Biochemist: The target is the anti-sigma-factor antagonist from Mycolicibacterium thermoresistibile.

Its sequence: MILPVPRPSPGGGEAVTCHAADFATRWVNSATVVIRVDGELDAANSPQLVDYALRHAGRIKYLVADLTGVEFFGIAGFSAAHDINGRCAHAKLTWTLVPSPAVVRLLQICDPDGTLPLNTTVPDSVWDNGGSGGLFQLIPEAG

The starting minibinder: PTFEEAVRAVAERLREAGIEVSEEKLRRGIRLLGRAMNPQAGAAEDYDAAPLSARIVKLLKENPGNPDRILQ

The two are predicted to dock like this:
């Protein structure tokens, strides 16, 4: 089934500034949302990120947390990522996190089991069953 | 093994390493890390402070420019 491809612009109207970070929403299609974060994630805004990222949880199947613009990622950001992970598991929502270097560095110390679903790139297009490097990679290889 | 024991253990190790941090931010950071690492925690009487303290100390040593900031 081919869903209408949303234009990159319409989700930008949902952008909010929360202390030192900007959150923005982009719809890839009717079942998939990308939440873009730019700036700094700390205790002042990380709880709000959880609520913001999950605003549409009842209507979507896939969530991308695009943290590639995150310049600072503290323990509160890590806690928020785990809260999102738990909520996505509860809601049976498939999600991935696309980290910046700051996020990678903190996760290497604080997430030793690699429990968060990481991806290296933010997908731009409609996914099919994996023929063109779709939005989500399958389960990571066993270590 | 309680939250207070974990805070005390981390604070002691940081003091030995010469790292100064706000105790308020240290408590907040340990609480957040502990809950993330142990979503069903609080059960074990011997709350294992060693993994938390080691991670916090390593994190602060690798971010020496602003240790209070990383705890947020």
């Amino acid at each position: 089934m081919i869903l209408p491809v949303p234009r990159p612009s319409p989700g930008g109207g949902e952008a909010v500034t929360c202390h030192a970070a900007d959150f923005a929403t982009r719809w890839v299609n009717s079942a998939t949302v990308v939440i873009r974060v730019d700036g700094e994630l700390d205790a002042a805004n990380s709880p709000q990120l959880v609520d913001y990222a999950l605003r549409h949880a009842g209507r979507i199947k896939y969530l991308v947390a695009d943290l590639t613009g995150v310049e600072f990622f503290g323990i509160a950001g890590f806690s928020a990522a785990h809260d999102i992970n738990g909520r996505c598991a509860h809601a049976k929502l498939t999600w991935t996190l696309v980290p910046s270097p700051a996020v990678v560095r903190l996760l290497q110390i604080c997430d030793p089991d690699g429990t968060l679903p990481l991806n290296t790139t933010v997908p731009d297009s409609v996914w099919d069953n994996g023929g063109s490097g779709g939005l989500f990679q399958l389960i990571p290889e066993a270590g | 093994p309680t939250f207070e024991e974990a805070v005390r253990a981390v604070a002691e190790r940081l003091r030995e390493a010469g790292i100064e941090v706000s105790e308020e931010k240290l408590r907040r950071g340990i609480r957040l890390l502990g809950r993330a690492m142990n979503p069903q925690a609080g059960a074990a009487e011997d709350y294992d402070a060693a993994p938390l303290s080691a991670r916090i100390v390593k994190l602060l040593k690798e971010n020496p420019g602003n240790p209070d900031r990383i705890l947020q």

Structural biologist: Every structure and binding outcome here is a computed prediction, and none comes from an assay.

Biochemist: The first variant changes Leu59 to Arg. In the binder's third helix, this leucine rests against the target's Ile75, Leu106 and Ile109. What happens?

Structural biologist: The mutation is predicted to weaken binding sharply, and no reliable pose emerges. Those partners are all hydrophobic, so arginine probably brings a charge where nothing can compensate it. The starting design remains the template.

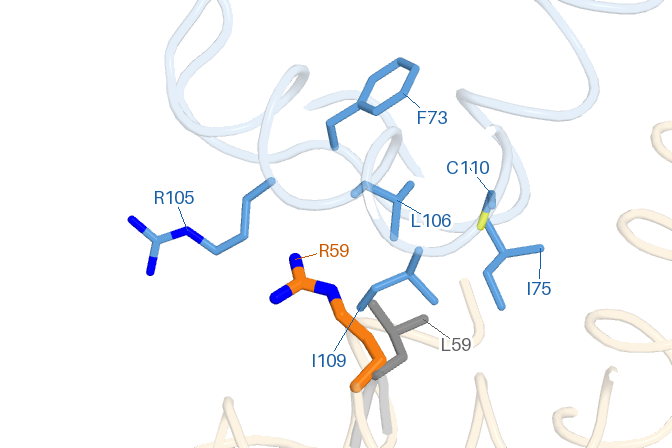
Binder Leu59 to Arg beside target Ile75, Leu106 and Ile109, with the old side chain gray, the new one orange and target residues blue. Dashes in these pictures mark polar contacts in a single prediction; some don't hold up in repeat predictions, and the text doesn't count them.

Biochemist: What about Asp46 to His, in a binder loop with no lasting target contact?

Structural biologist: Predicted binding is essentially unchanged, so the template stays. Histidine also makes no stable contact, which may explain the indifference. Elsewhere, the binder's Met37 slips off target Phe78.

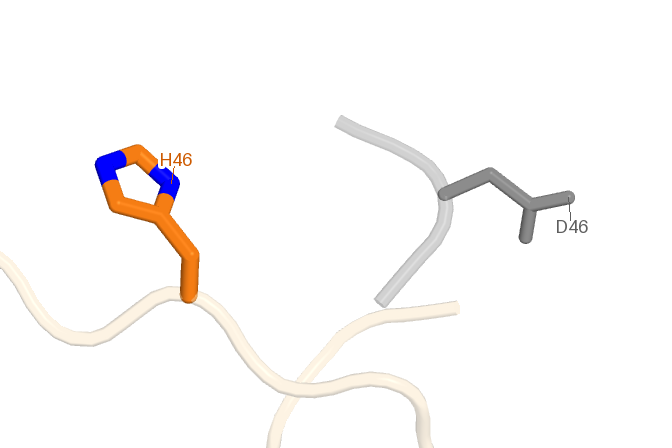
Binder Asp46 to His, with the old binder overlaid on the new pose and no target residue near enough to draw.

Biochemist: Now take Ala9 to Ile in the binder's first helix, with Pro39 to Arg in its second. Neither original residue touches the target consistently.

Structural biologist: The pair is predicted to strengthen binding, and this becomes the template. Ile9 stays out of the interface, while Arg39 lies against target His82 and forms a salt bridge with Asp83. The binder's Gln40 gains contact with target His82 and a hydrogen bond to Thr115, though Met37 leaves Phe78. The added polar contacts may help, but the two mutations' effects can't be separated.

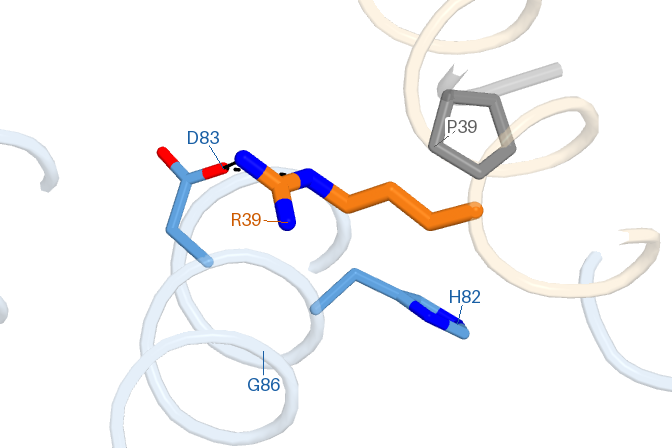
Binder Pro39 to Arg near target His82, Asp83 and Gly86.

Biochemist: Arg69, in the binder's fourth helix, forms salt bridges with target Glu40 and Asp42 and leans on Phe72. How does Arg69 to Trp fare?

Structural biologist: Binding is predicted to weaken greatly, with no dependable placement of the binder. Tryptophan could plausibly meet an aromatic ring, but it offers the acidic residues no positive charge. We keep arginine.

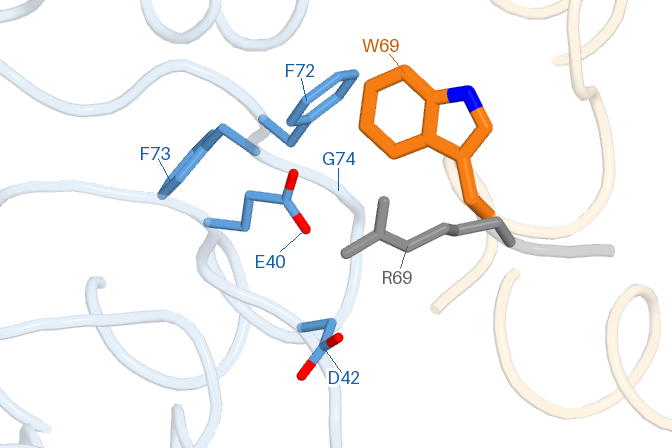
Binder Arg69 to Trp near target Glu40, Asp42 and Phe72.

Biochemist: And Met37 to Leu? In the template, this second-helix methionine has no persistent target partner.

Structural biologist: That is predicted to weaken binding, so methionine stays. Leucine does reach target Phe78, but the binder's Arg39 loses its salt bridge to Asp83. The new hydrophobic contact may not repay that loss.

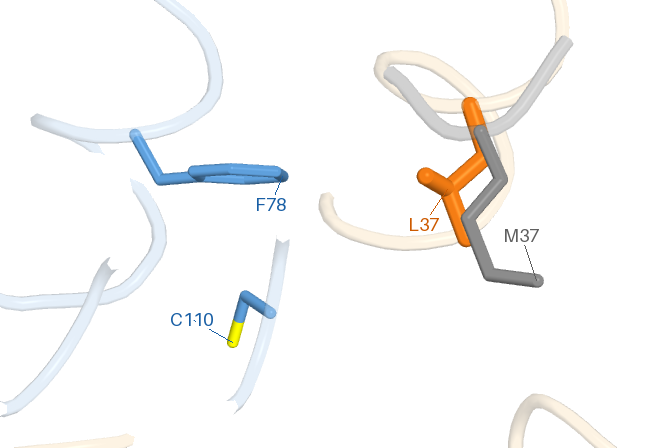
Binder Met37 to Leu beside target Phe78 and Cys110.

Biochemist: Suppose we combine Leu33 to Phe with Glu62 to Asp. The second-helix leucine contacts target Phe78 and Cys110, and the third-helix glutamate contacts Ile109.

Structural biologist: The combination is predicted to weaken binding and is dropped. Both replacements keep those partners, but other links disappear: binder Arg39 to target Asp83, binder Gln40 to target Thr115, and binder Arg55's hydrogen bond to the target's Cys110 backbone. The bulkier ring might shift the binder, though the shorter acid could also contribute.

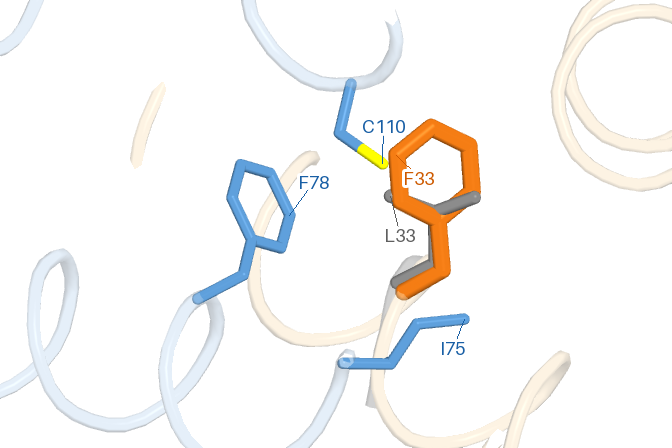
Binder Leu33 to Phe beside target Ile75, Phe78 and Cys110.

Biochemist: What of Leu33 to Ile, Leu59 to Pro and Glu62 to Lys? Those binder positions cover the target's Phe78, Cys110 and the patch around Ile109.

Structural biologist: Together they are predicted to weaken binding severely, leaving no trustworthy pose, and none is kept. Proline is my main suspect, since it lacks the backbone amide hydrogen a helix needs, but it isn't tested alone.

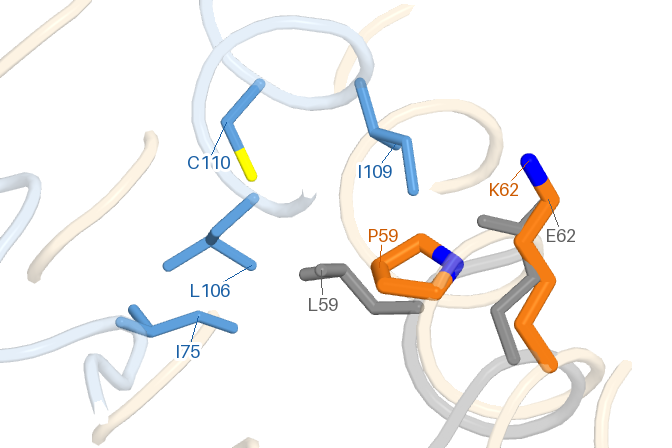
Binder Leu59 to Pro and Glu62 to Lys near target Ile75, Leu106, Ile109 and Cys110.

Biochemist: Consider Arg55 to Leu with Leu59 to Ile, both in the third helix. The arginine hydrogen-bonds to the target's Cys110 backbone and lies against Cys110 and Pro112; the leucine sits on the hydrophobic patch.

Structural biologist: Here the prediction is weaker binding, so the template stands. Ile59 keeps leucine's partners and adds target Cys110, while Leu55 meets Ile109 and cannot supply the hydrogen bond. Binder Leu33 also loses target Cys110, and binder Ile70 loses Leu106. Either the missing bond or isoleucine's different branching could be responsible.

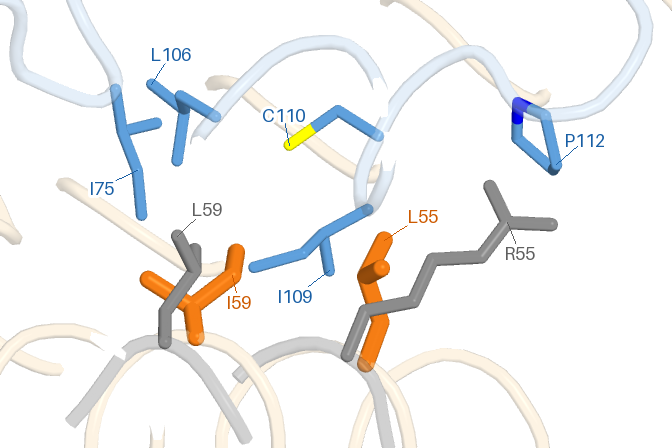
Binder Arg55 to Leu and Leu59 to Ile near target Ile75, Leu106, Ile109, Cys110 and Pro112.

Biochemist: Another variant has Ala36 to Gln, Leu59 to Tyr and Arg69 to Lys. The second-helix alanine touches target Phe78 and His82, while the others serve the hydrophobic patch and the acidic pair.

Structural biologist: It is predicted to weaken binding greatly and is set aside, with no credible pose to inspect. Tyrosine may be too bulky for the patch, and lysine may bridge the acids less well than arginine's broad tip. Glutamine's own effect is unknown.

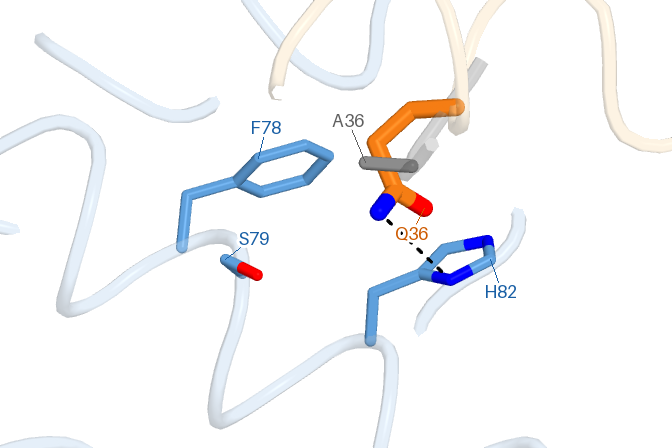
Binder Ala36 to Gln near target Phe78, Ser79 and His82.

Biochemist: How about Ala36 to Asp, Arg39 to His and Arg55 to Ile? These alter the binder's contacts with target Phe78 and His82, with His82 and Asp83, and with Cys110 and Pro112, respectively.

Structural biologist: This set is predicted to weaken binding, so we leave it. Asp36 hydrogen-bonds to target His82 but no longer touches Phe78. His39 has no stable partner, and Ile55 only grazes target Ile109 and Cys110. Binder Leu33 and Leu71 gain contact with target Ile75, yet losing both arginines' interactions may outweigh the gains.

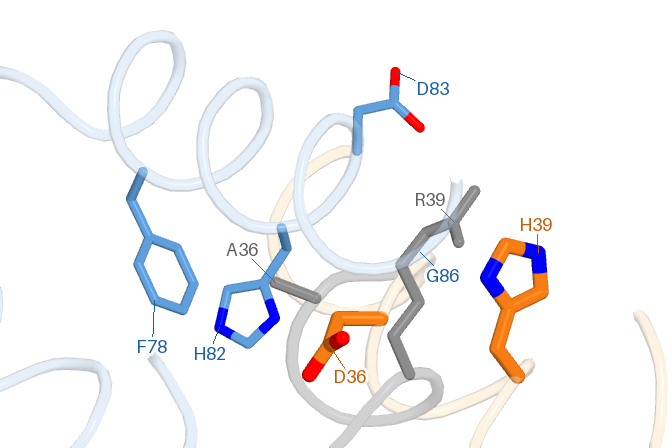
Binder Ala36 to Asp and Arg39 to His near target Phe78, His82 and Asp83.

Biochemist: What does Arg55 to Trp do alone, at that contact with target Cys110 and Pro112?

Structural biologist: It is predicted to weaken binding substantially, and arginine stays. Tryptophan touches both residues and adds target Phe78, while binder Leu33 gains Ile75. But the hydrogen bond to the target backbone is gone, suggesting that extra hydrophobic contact is a poor substitute here.

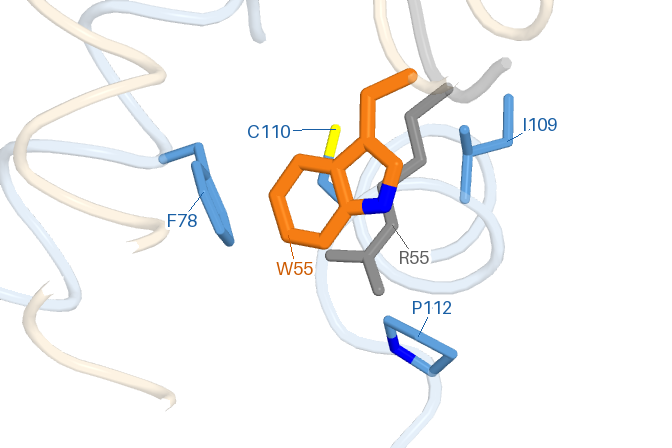
Binder Arg55 to Trp beside target Phe78, Ile109, Cys110 and Pro112.

Biochemist: And Leu59 to Ala, facing target Ile75, Leu106 and Ile109?

Structural biologist: Much weaker binding is predicted, without a convincing pose, so leucine stays. Alanine suits a helix and is nonpolar, but is probably too short to fill the space. Size seems to matter here as well as polarity.

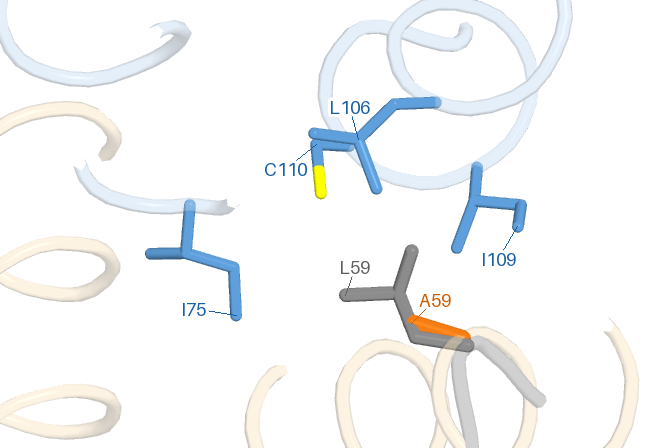
Binder Leu59 to Ala near target Ile75, Leu106, Ile109 and Cys110.

Biochemist: Take Ile30 to Val, Ala36 to Val and Leu71 to Ile. Ile30, in the second helix, has no regular target contact; Ala36 meets target Phe78 and His82; and Leu71, in the fourth helix, just brushes target Ile75.

Structural biologist: They are predicted to strengthen binding, giving a new template. Each position keeps its previous contact pattern. Elsewhere, binder Arg35 gains a hydrogen bond to target Ser79, and binder Arg69 settles against Glu40 and Asp42. Binder Gln40 and Ile70 let go of target His82 and Leu106, respectively. Val36 may fill its space better, but no single mutation can take the credit.

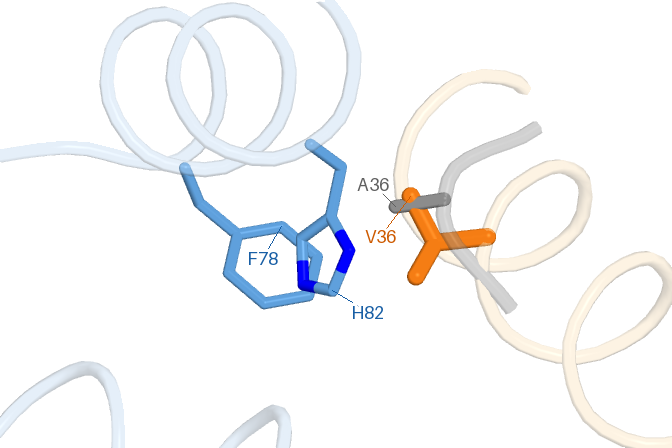
Binder Ala36 to Val beside target Phe78 and His82.

Biochemist: That valine now lies against target Phe78 and His82. What about Val36 to Glu?

Structural biologist: This mutation is predicted to strengthen binding greatly, and it joins the template. Glutamate keeps both contacts and adds a hydrogen bond to His82. Its methylene groups probably supply the packing while its carboxylate engages the histidine. The shorter aspartate, tried alongside other mutations, makes that bond but misses Phe78.

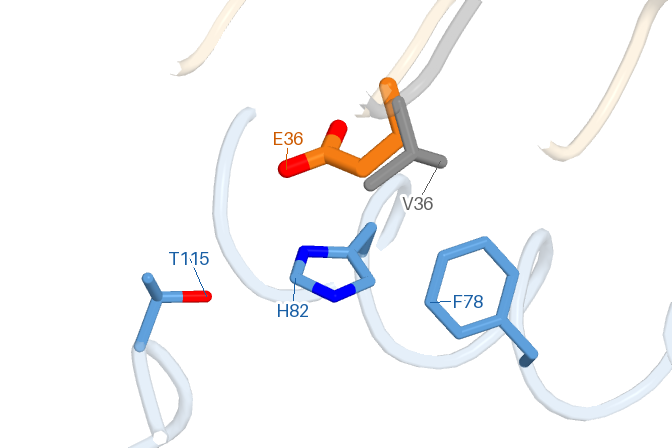
Binder Val36 to Glu near target Phe78, His82 and Thr115.

Biochemist: Then Glu36 to Tyr with Arg55 to Asp? Those binder residues hydrogen-bond to target His82 and the Cys110 backbone, respectively.

Structural biologist: The pair is predicted to weaken binding sharply, and the pose becomes uncertain. Tyrosine may crowd the target's rings, and aspartate cannot donate arginine's hydrogen bond. Either could be costly, and neither is kept.

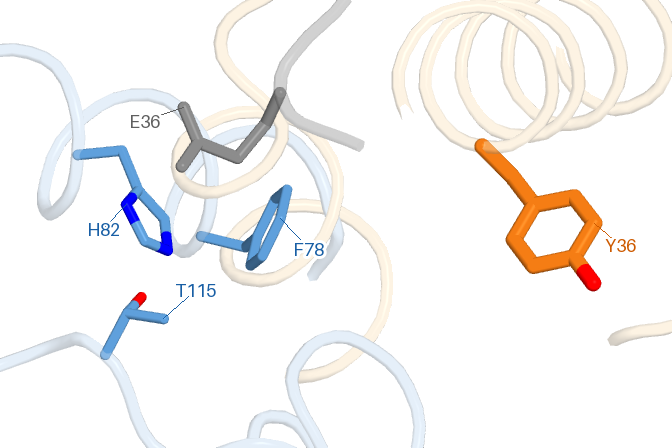
Binder Glu36 to Tyr, overlaid on the template's pose, near target Phe78, His82 and Thr115.

Biochemist: What about Leu33 to Gln, Glu62 to Phe and Ile70 to Asn? Leu33 meets target Phe78 and Cys110, and Glu62 now only skims Ile109. Ile70, in the fourth helix, touches target Phe72 and makes a backbone-to-backbone hydrogen bond with Ile75.

Structural biologist: Binding is predicted to weaken severely, with no reliable complex, so the template holds. Putting polar amides at two hydrophobic contacts is a plausible cause, though Phe62 may also play a part.

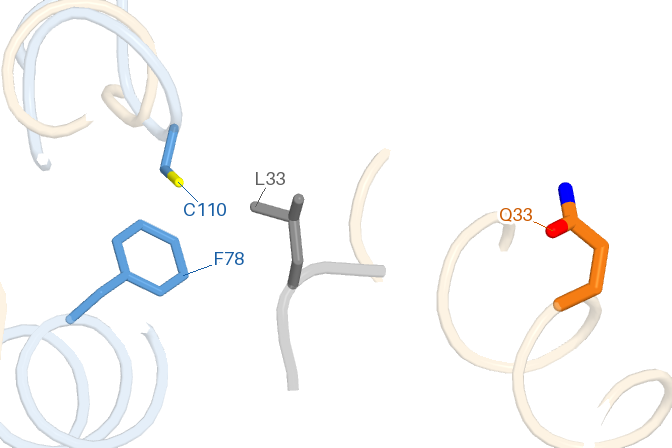
Binder Leu33 to Gln, overlaid on the template's pose, near target Phe78 and Cys110.

Biochemist: Leu32, in the binder's second helix, rests on target Ile75 and Ser79. How does Leu32 to Met compare?

Structural biologist: It is predicted to leave binding about the same, and leucine is retained. Methionine keeps both partners and also touches target Ala76. A flexible hydrophobic side chain of similar size apparently does the same job.

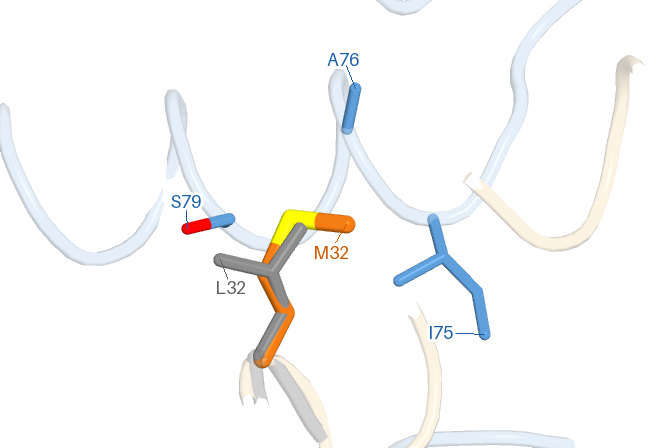
Binder Leu32 to Met beside target Ile75, Ala76 and Ser79.

Biochemist: And Arg55 to Lys with Leu59 to Tyr, at the contacts with the target's Cys110 backbone and hydrophobic patch?

Structural biologist: These are predicted to weaken binding greatly, with no well-defined pose, and are discarded. Lysine keeps the charge but changes the hydrogen-bonding geometry. Tyrosine may overfill the patch, and both variants containing it fare poorly, but it is never tested alone.

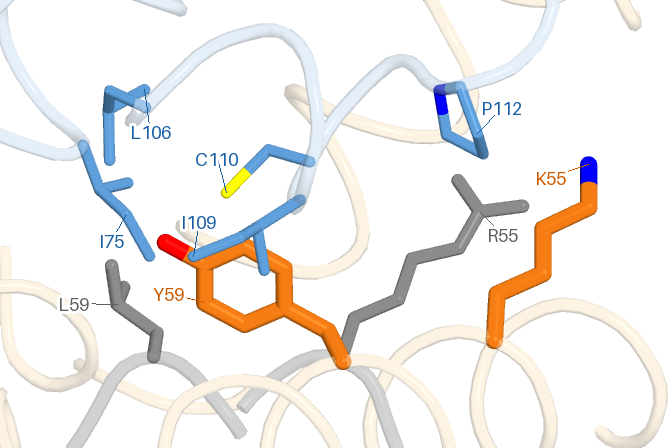
Binder Arg55 to Lys and Leu59 to Tyr, overlaid on the template's pose, near target Ile75, Leu106, Ile109, Cys110 and Pro112.

Biochemist: Which design comes out best overall?

Structural biologist: The template carrying Ala9 to Ile, Ile30 to Val, Ala36 to Glu, Pro39 to Arg and Leu71 to Ile. It is predicted to bind far more strongly than the starting design, and its interface is modelled with confidence.

Its sequence: PTFEEAVRIVAERLREAGIEVSEEKLRRGVRLLGREMNRQAGAAEDYDAAPLSARIVKLLKENPGNPDRIIQ

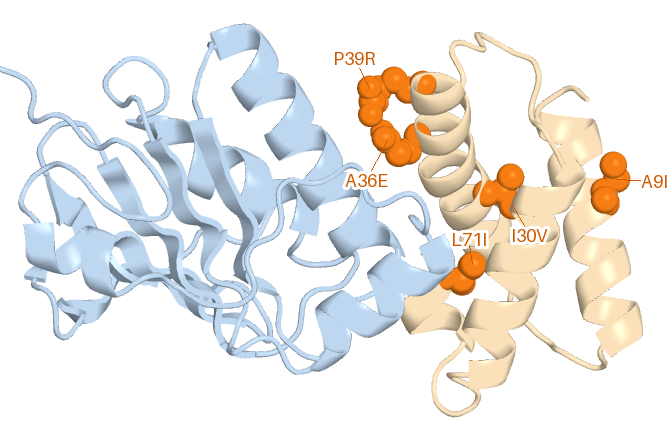
The final complex, with the target pale blue, the binder pale orange and side chains that differ from the start as orange spheres.

Biochemist: So what does this target want from a binder?

Structural biologist: The predictions favor a well-fitted hydrophobic center with specific polar contacts around it. Binder Leu59 covers target Ile75, Leu106 and Ile109, with Lys58 also against Ile109. Binder Leu33 meets target Phe78 and Cys110, and position 32 accepts leucine or methionine against Ile75 and Ser79. Binder Ile70 rests on target Phe72, while the backbones of binder Ile70 and Gln72 bond to those of target Ile75 and Ala76.

Around that center, they favor binder Arg69 for the target's Glu40 and Asp42, Arg55 for its Cys110 backbone, and Glu36 for its Phe78 and His82. That glutamate is the clearest predicted gain from a single mutation. Binder Gln40 also hydrogen-bonds to target Asp111. Arg39 is retained, but its salt bridge is not among the final design's main contacts.

The predictions argue against a charged or tiny residue at binder position 59, and against tryptophan in place of Arg55 or Arg69. Less directly, they discourage proline or tyrosine at 59 and polar residues at 33 and 70. Above all, they disfavor added hydrophobic contact that comes at the cost of an existing hydrogen bond or salt bridge.